A nanobody against the ribosomal processing protease Prp

The starting design is a 125-residue nanobody that lays its CDR3 loop along a strand of Prp, a cysteine protease from Fusobacteriota, while CDR1 and CDR2 rest on the neighboring surface. All structures here are modeled, so every effect on binding is a prediction rather than a measurement.

Target: MTEITLIRQDEEIVEFYGWNHAEYGEHGSDILCAAISMILQQGAAGILEYLSIPATYSTNNETGFLRLDLKTPDEEKLEKLDMTIHSYNQIVLKNKREINAILGSMVVMLDQLKEQYPKYMKIFEEEAN

Starting binder: QVQLQESGGGLVQAGGSLRLSCTTSGFTIRYGRGSWFRQAPGEEREFVGAIYWKNGQTDYADSVEGRFTISRDNAKNTFYLQMNSLKTEDTAVYYCARSKLVIIDDEPYSVYAVWGQGTQVTVSS

Predicted complex (target, then binder):
Amino acid sequence: MTEITLIRQDEEIVEFYGWNHAEYGEHGSDILCAAISMILQQGAAGILEYLSIPATYSTNNETGFLRLDLKTPDEEKLEKLDMTIHSYNQIVLKNKREINAILGSMVVMLDQLKEQYPKYMKIFEEEAN
Amino acid sequence: QVQLQESGGGLVQAGGSLRLSCTTSGFTIRYGRGSWFRQAPGEEREFVGAIYWKNGQTDYADSVEGRFTISRDNAKNTFYLQMNSLKTEDTAVYYCARSKLVIIDDEPYSVYAVWGQGTQVTVSS
């Protein structure tokens, strides 16, 4: 079972994470896991590499966990990057349209896979606090 | 072979201006972040500023904000450091780099994949 959570604030995705555990079976689960992994990684790479936004990124290869969090990091962490809270928030704000396009495209692909493999995927949606 | 090359360094009087260039070879810049650093004799390397290739946003160290400006020219695969109102304390070797900033598992990282060789800037009184 692969479980994906989308965290929204004002209808915009500000965080997503997933546990990509294949229960599809032997070699078939490898293909579905690979597809889901590439979709999530494209979403993350779009933010981290293409837009160069230093969002918070977490992975665990043993559990199949991946998380990207666009919410403002602690000031202490940004200071270690020679960046202010204002500068971070400005990068996110100036790229809001592009962020929404990248993550919206990711969701389209996740929805299409869920339609084909409904027993092996769940997508949850939550509001940011 | 991917390389960065600084140019435009030299001797300038205090209060003067100088423009440094950082040109890439072996790849076309389509995205990412370009940075300027400097190192004065006996000092550690210091962040000067950066530009985000896609949207043109810039960040500067406090010591140079308001005096230095970073810009880019996509057609030339080049980004620039315009230095105005130069002071003797701006004397240093200036380096450009291509950089990636990320926070992995609550740990911030600066990854500088490619560095230039440096160009000397000397500000005389």

Numbering is sequential along each chain, not by an antibody scheme. Binder I103 and D105 pair backbones with target Y57, while binder K100 and D106 form salt bridges with target E49 and K77, respectively.

What happens with Y to W at position 52 and L to P at position 101? The tyrosine touches target S52 and I91, the leucine target L81.

Prediction: Computed binding goes up, making this mutant the running best. The tryptophan adds target M83 and a hydrogen bond to the S52 backbone, the proline keeps L81, and binder R33 now bonds to the L81 backbone. The larger ring may help, but neither change is tested alone.

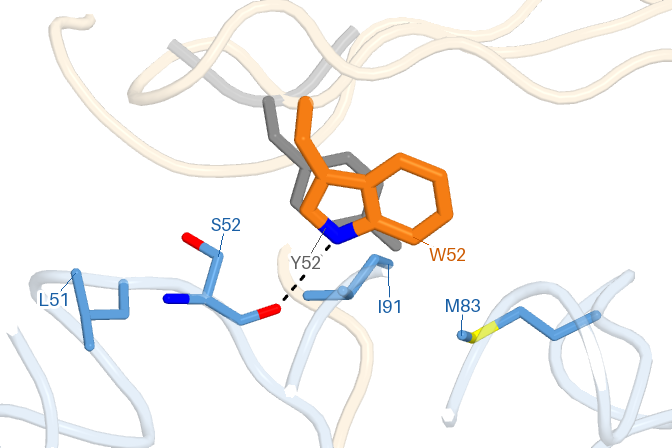
Y to W at position 52, with the old side chain gray, the new orange, and target L51, S52, M83 and I91 blue. Throughout, dashed lines are the polar contacts of just the one model drawn; some don't hold up in repeat predictions, and the text doesn't count them.

Binder V102 only grazes target P54 and L81. What does V to D at position 102 do?

Prediction: Computed binding goes down. The binder shifts, gaining a backbone hydrogen bond to target E49 but losing its salt bridge there. An added negative charge may sit poorly near that glutamate.

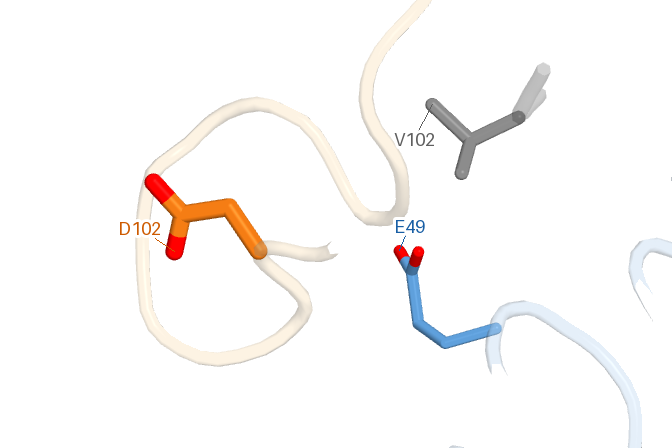
V to D at position 102 beside target E49, with the old binder laid onto the new pose.

How about G to P at position 32, where the glycine's backbone hydrogen-bonds to target S52?

Prediction: Computed binding goes up, and the proline joins the running best. It rests against target S52, and binder R33 also reaches the target D82 backbone, though binder W52 trades target S52 for P54. Proline plausibly stiffens CDR1 in a useful shape.

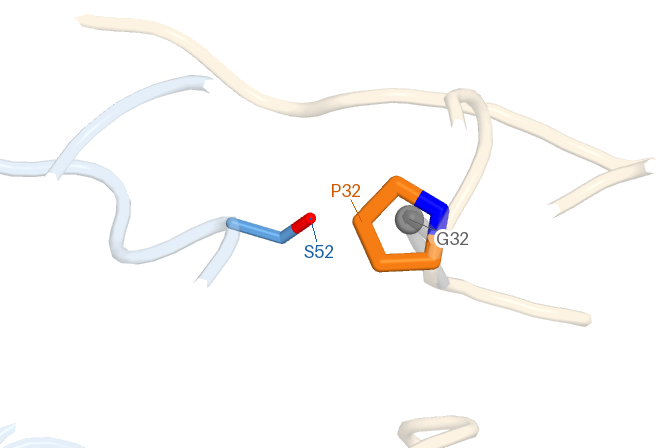
G to P at position 32 beside target S52.

Binder Q57 brushes target S87 and Q90, and binder D105 bonds to the backbones of target Y57 and T59. What follows from Q to Y at position 57 with D to H at position 105?

Prediction: Computed binding goes down sharply. No reliable pose emerges, so contacts cannot assign the blame.

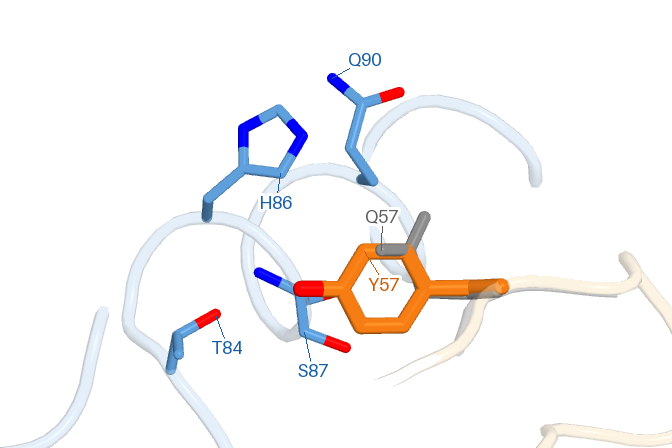
Q to Y at position 57, laid onto the earlier pose, near target T84, H86, S87 and Q90.

What about R to I at position 33, K to T at position 100 and Y to D at position 109? The arginine bonds to the target L81 and D82 backbones, the lysine pairs with target E49, and the tyrosine skims L81.

Prediction: Computed binding goes far down, leaving the placement uncertain. Lost polar contacts are one possible cause.

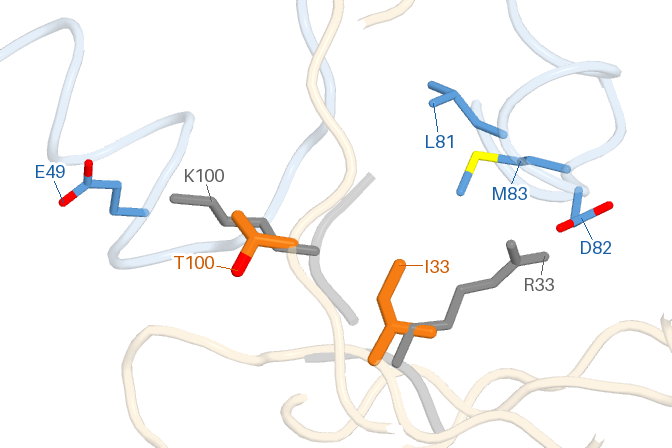
R to I at position 33 and K to T at position 100, with target E49, L81, D82 and M83.

Binder D59 hydrogen-bonds to target S87. How does D to R at position 59 fare?

Prediction: Computed binding goes down steeply, with no dependable pose. A long, positive side chain probably cannot replace this short hydrogen-bond acceptor.

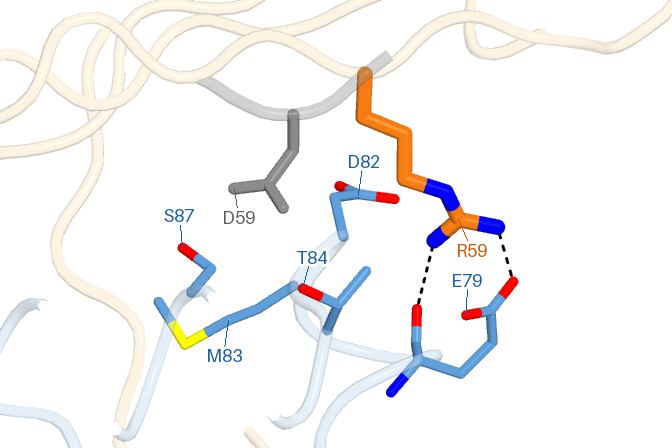
D to R at position 59 near target D82, M83, T84 and S87.

What comes of I to W at position 103, where isoleucine nestles among target T56, P73 and L81?

Prediction: Computed binding goes down a long way. The tryptophan lies against target A55, T56 and Y57, and the backbone pairing with Y57 disappears. Its bulk seems to pry CDR3 from the strand.

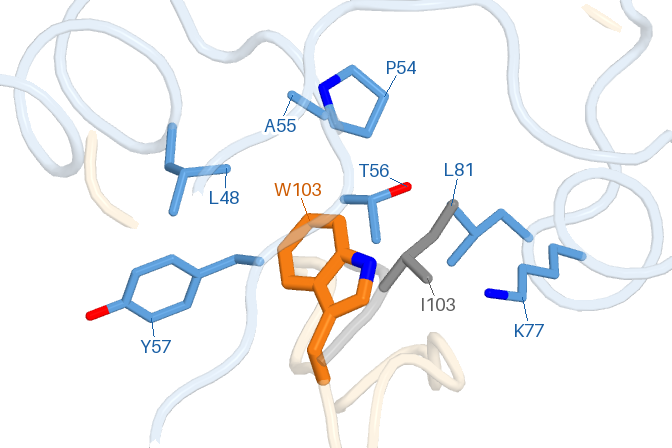
I to W at position 103 among target A55, T56, Y57 and L81.

And D to V at position 105, whose aspartate bonds to the target Y57 and T59 backbones?

Prediction: Computed binding goes down heavily. Pairing with Y57 survives, but the T59 bond is lost, as is binder R33's bond to target D82. This strand edge appears to need a polar side chain.

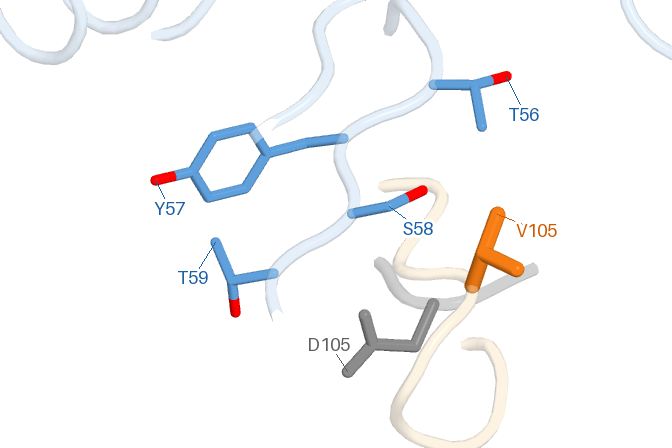
D to V at position 105 along target T56, Y57, S58 and T59.

Binder R33 holds the backbone of target L81 and D82. What does R to Y at position 33 bring?

Prediction: Computed binding goes down. Tyrosine keeps a bond to D82 and touches target M83, but loses the L81 bond. Arginine likely suits the backbone carbonyls at this helix end better.

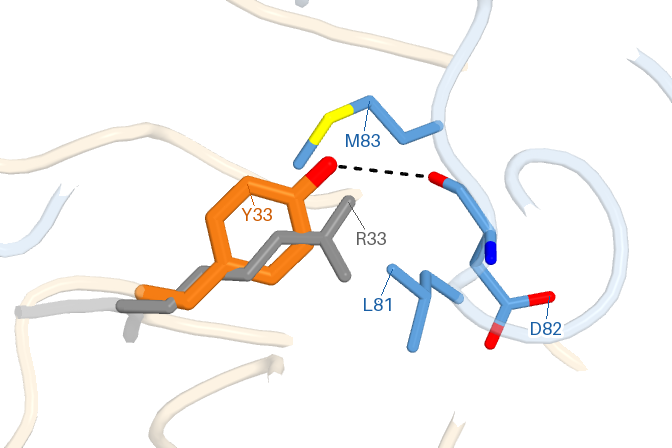
R to Y at position 33 beside target L81, D82 and M83.

With those same arginine contacts in place, what does R to N at position 33 do?

Prediction: Here computed binding goes far down. Asparagine makes no lasting contact with the target, presumably because it lacks the reach of arginine or tyrosine.

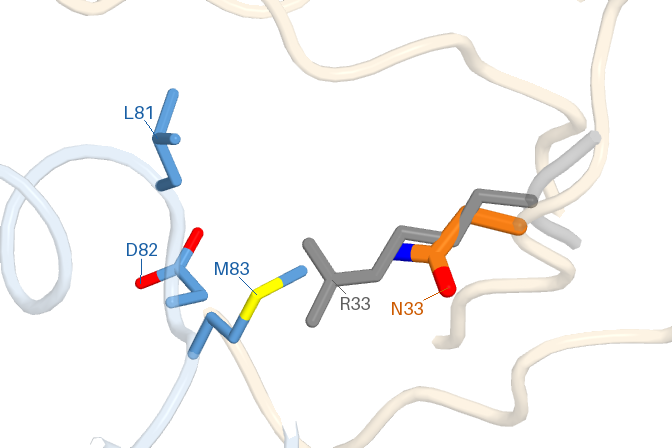
R to N at position 33 with target L81, D82 and M83.

Binder W52 covers target P54, M83 and I91, and binder D106 pairs with target K77. What of W to V at position 52 with D to W at position 106?

Prediction: Computed binding goes down sharply, and the mutant finds no convincing placement. Reduced hydrophobic cover, the missing charge or both could be responsible.

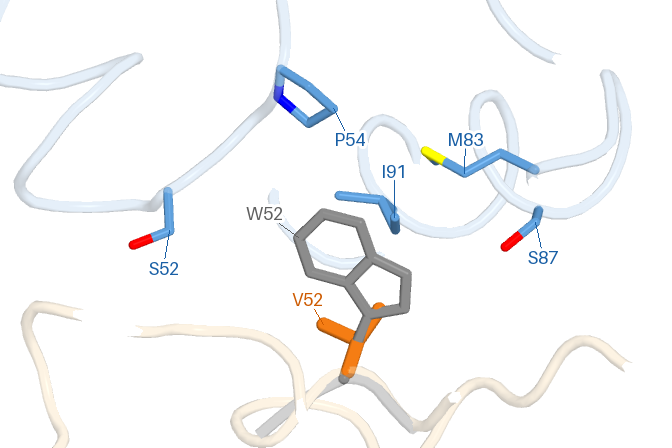
W to V at position 52, laid onto the earlier pose, near target P54, M83 and I91.

How do N to V at position 55, D to Y at position 59 and I to Y at position 103 fare together? On the target, the asparagine grazes K94, the aspartate bonds to S87, and the isoleucine meets T56, Y57, P73 and L81.

Prediction: Computed binding goes down greatly. The binder moves, with its V55 on target Y50 and its Y59 on target L81, M83 and I91, while its Y103 merely brushes target E49. The new contacts apparently cannot repay the lost grip on the strand.

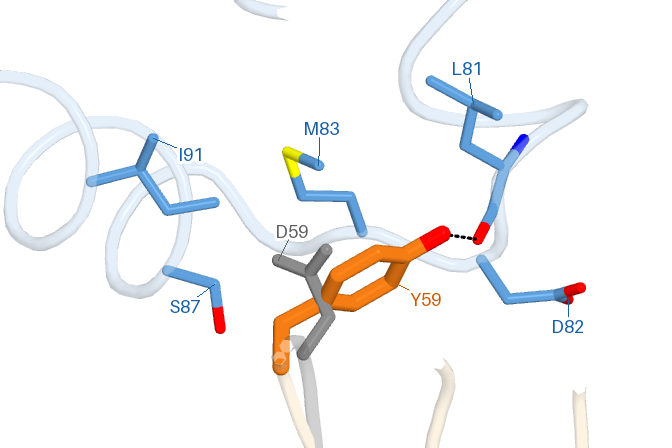
D to Y at position 59 near target L81, M83 and I91, with the old binder laid onto the new pose.

What about D to L at position 59 alone, replacing the partner of target S87?

Prediction: Computed binding goes far down. Leucine touches S87 but cannot hydrogen-bond to it. Together with the arginine and tyrosine mutants, this suggests a need for a small acceptor.

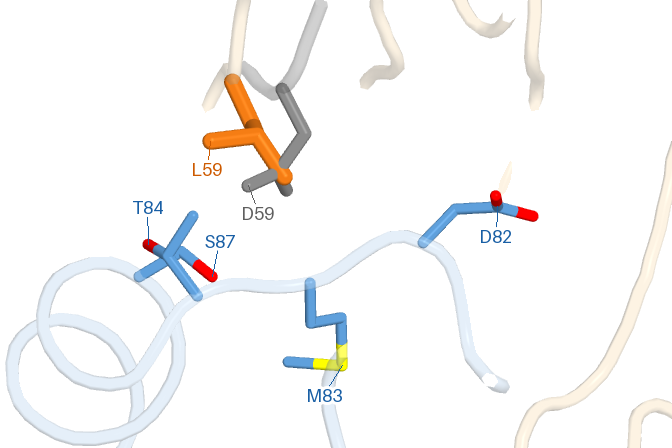
D to L at position 59 near target D82, M83, T84 and S87.

What follows from R to E at position 33, I to M at position 104 and D to W at position 106? On the target, the arginine holds L81 and D82, the isoleucine skims Y57, and the aspartate pairs with K77.

Prediction: Computed binding goes down steeply, without a trustworthy pose. Glutamate cannot donate arginine's hydrogen bonds and tryptophan cannot form a salt bridge, so either may contribute.

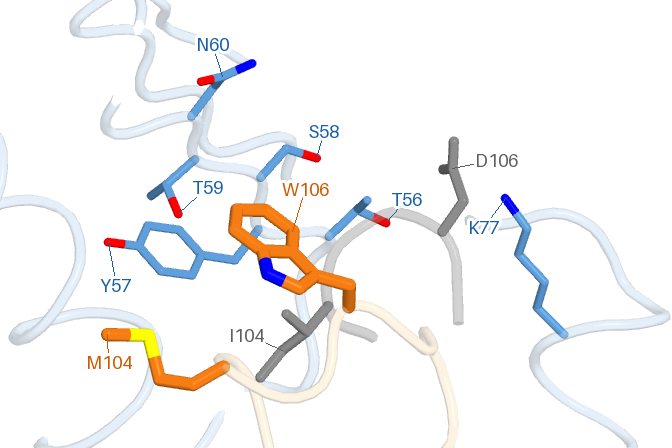
I to M at position 104 and D to W at position 106, laid onto the earlier pose, near target Y57, S58 and K77.

Binder I29 lightly meets target S52. What does I to S at position 29 do?

Prediction: Computed binding holds about level, and the running best keeps isoleucine. Serine makes the same faint contact, suggesting a peripheral position.

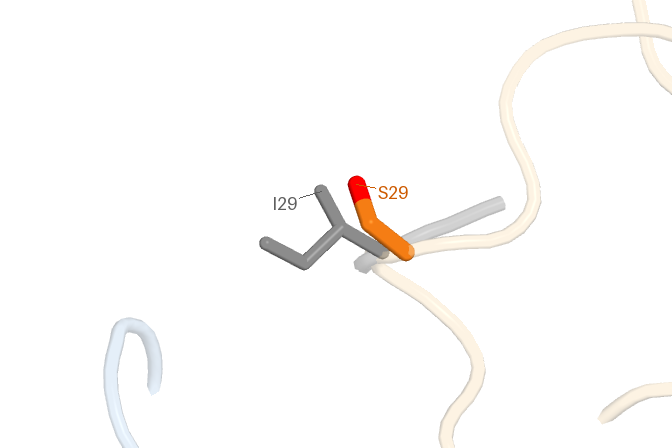
I to S at position 29, with no target residue close enough to draw.

How about R to A at position 33, I to L at position 103 and Y to F at position 109? All three old residues meet target L81, the tyrosine only faintly; the arginine also holds target D82, and the isoleucine target T56, Y57 and P73.

Prediction: Computed binding goes down sharply, and the pose is unresolved. Removing arginine is a plausible cause given the single changes there, though the other two may matter.

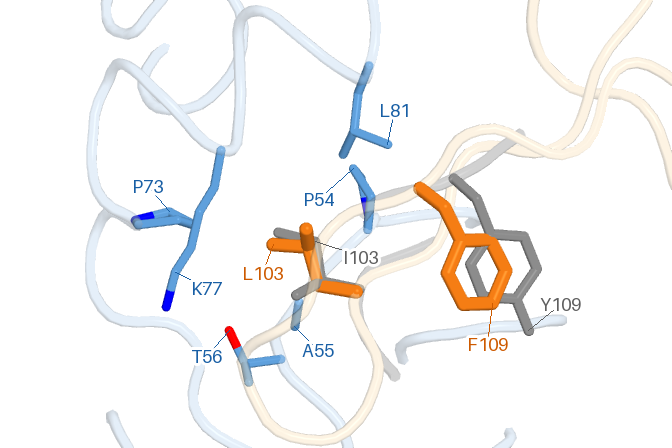
I to L at position 103 and Y to F at position 109, near target T56, P73 and L81.

What happens with N to E at position 55, Q to V at position 57 and K to N at position 100? The asparagine grazes target K94, the glutamine brushes target S87 and Q90, and the lysine pairs with target E49.

Prediction: Computed binding goes up, and all three changes are kept. Binder E55 hydrogen-bonds to target N95 and, through backbone, to K94, while binder V57 fits against target S87, Q90, I91 and K94. Binder N100 has no stable contact, and R33 loses target D82. The closer fit along the helix probably outweighs these losses, though no change is isolated.

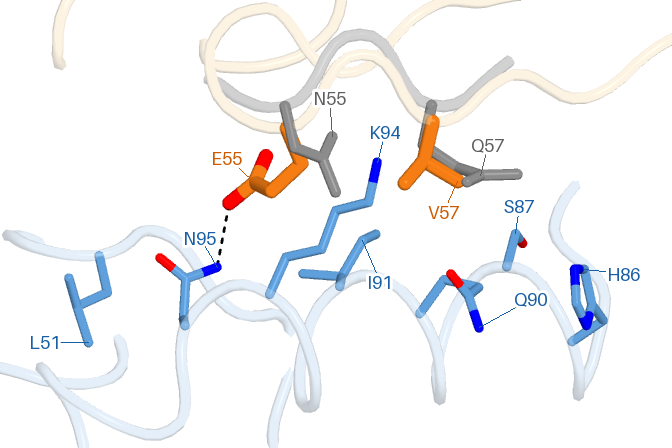
Q to V at position 57 and N to E at position 55, with target S87, Q90, I91, K94 and N95.

This mutant is the overall best, with computed binding far above the start. It carries P32, W52, E55, V57, N100 and P101.

Final binder: QVQLQESGGGLVQAGGSLRLSCTTSGFTIRYPRGSWFRQAPGEEREFVGAIWWKEGVTDYADSVEGRFTISRDNAKNTFYLQMNSLKTEDTAVYYCARSNPVIIDDEPYSVYAVWGQGTQVTVSS

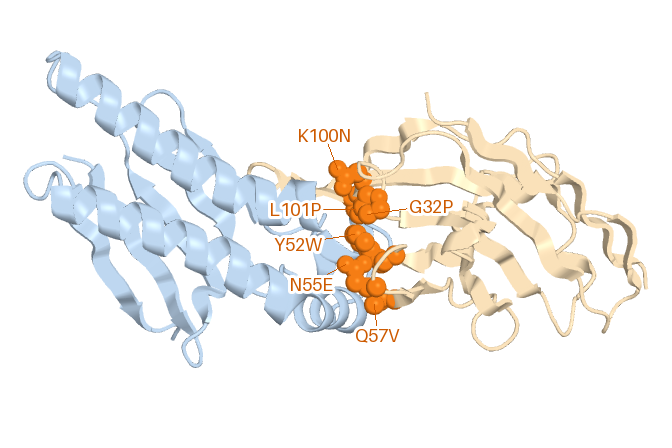
The whole final complex, target pale blue and binder pale orange, with side chains that differ from the start as orange spheres.

What does this target want from a binder? The predictions favor a CDR3 paired with the backbone of target Y57, with a compact hydrophobic isoleucine at 103, aspartate at 105 for target T59 and, less certainly, aspartate at 106 for target K77. They favor proline at binder position 32, a long hydrogen-bond donor at 33 for the target L81 backbone, and a short acceptor at 59 for target S87. Combined changes also support a large aromatic at binder position 52, with glutamate at 55 and valine at 57 along the target helix. They disfavor a bulky ring at 103, an acid at 102, a short side chain at 33, arginine at 59, and hydrophobic replacements at 59 or 105.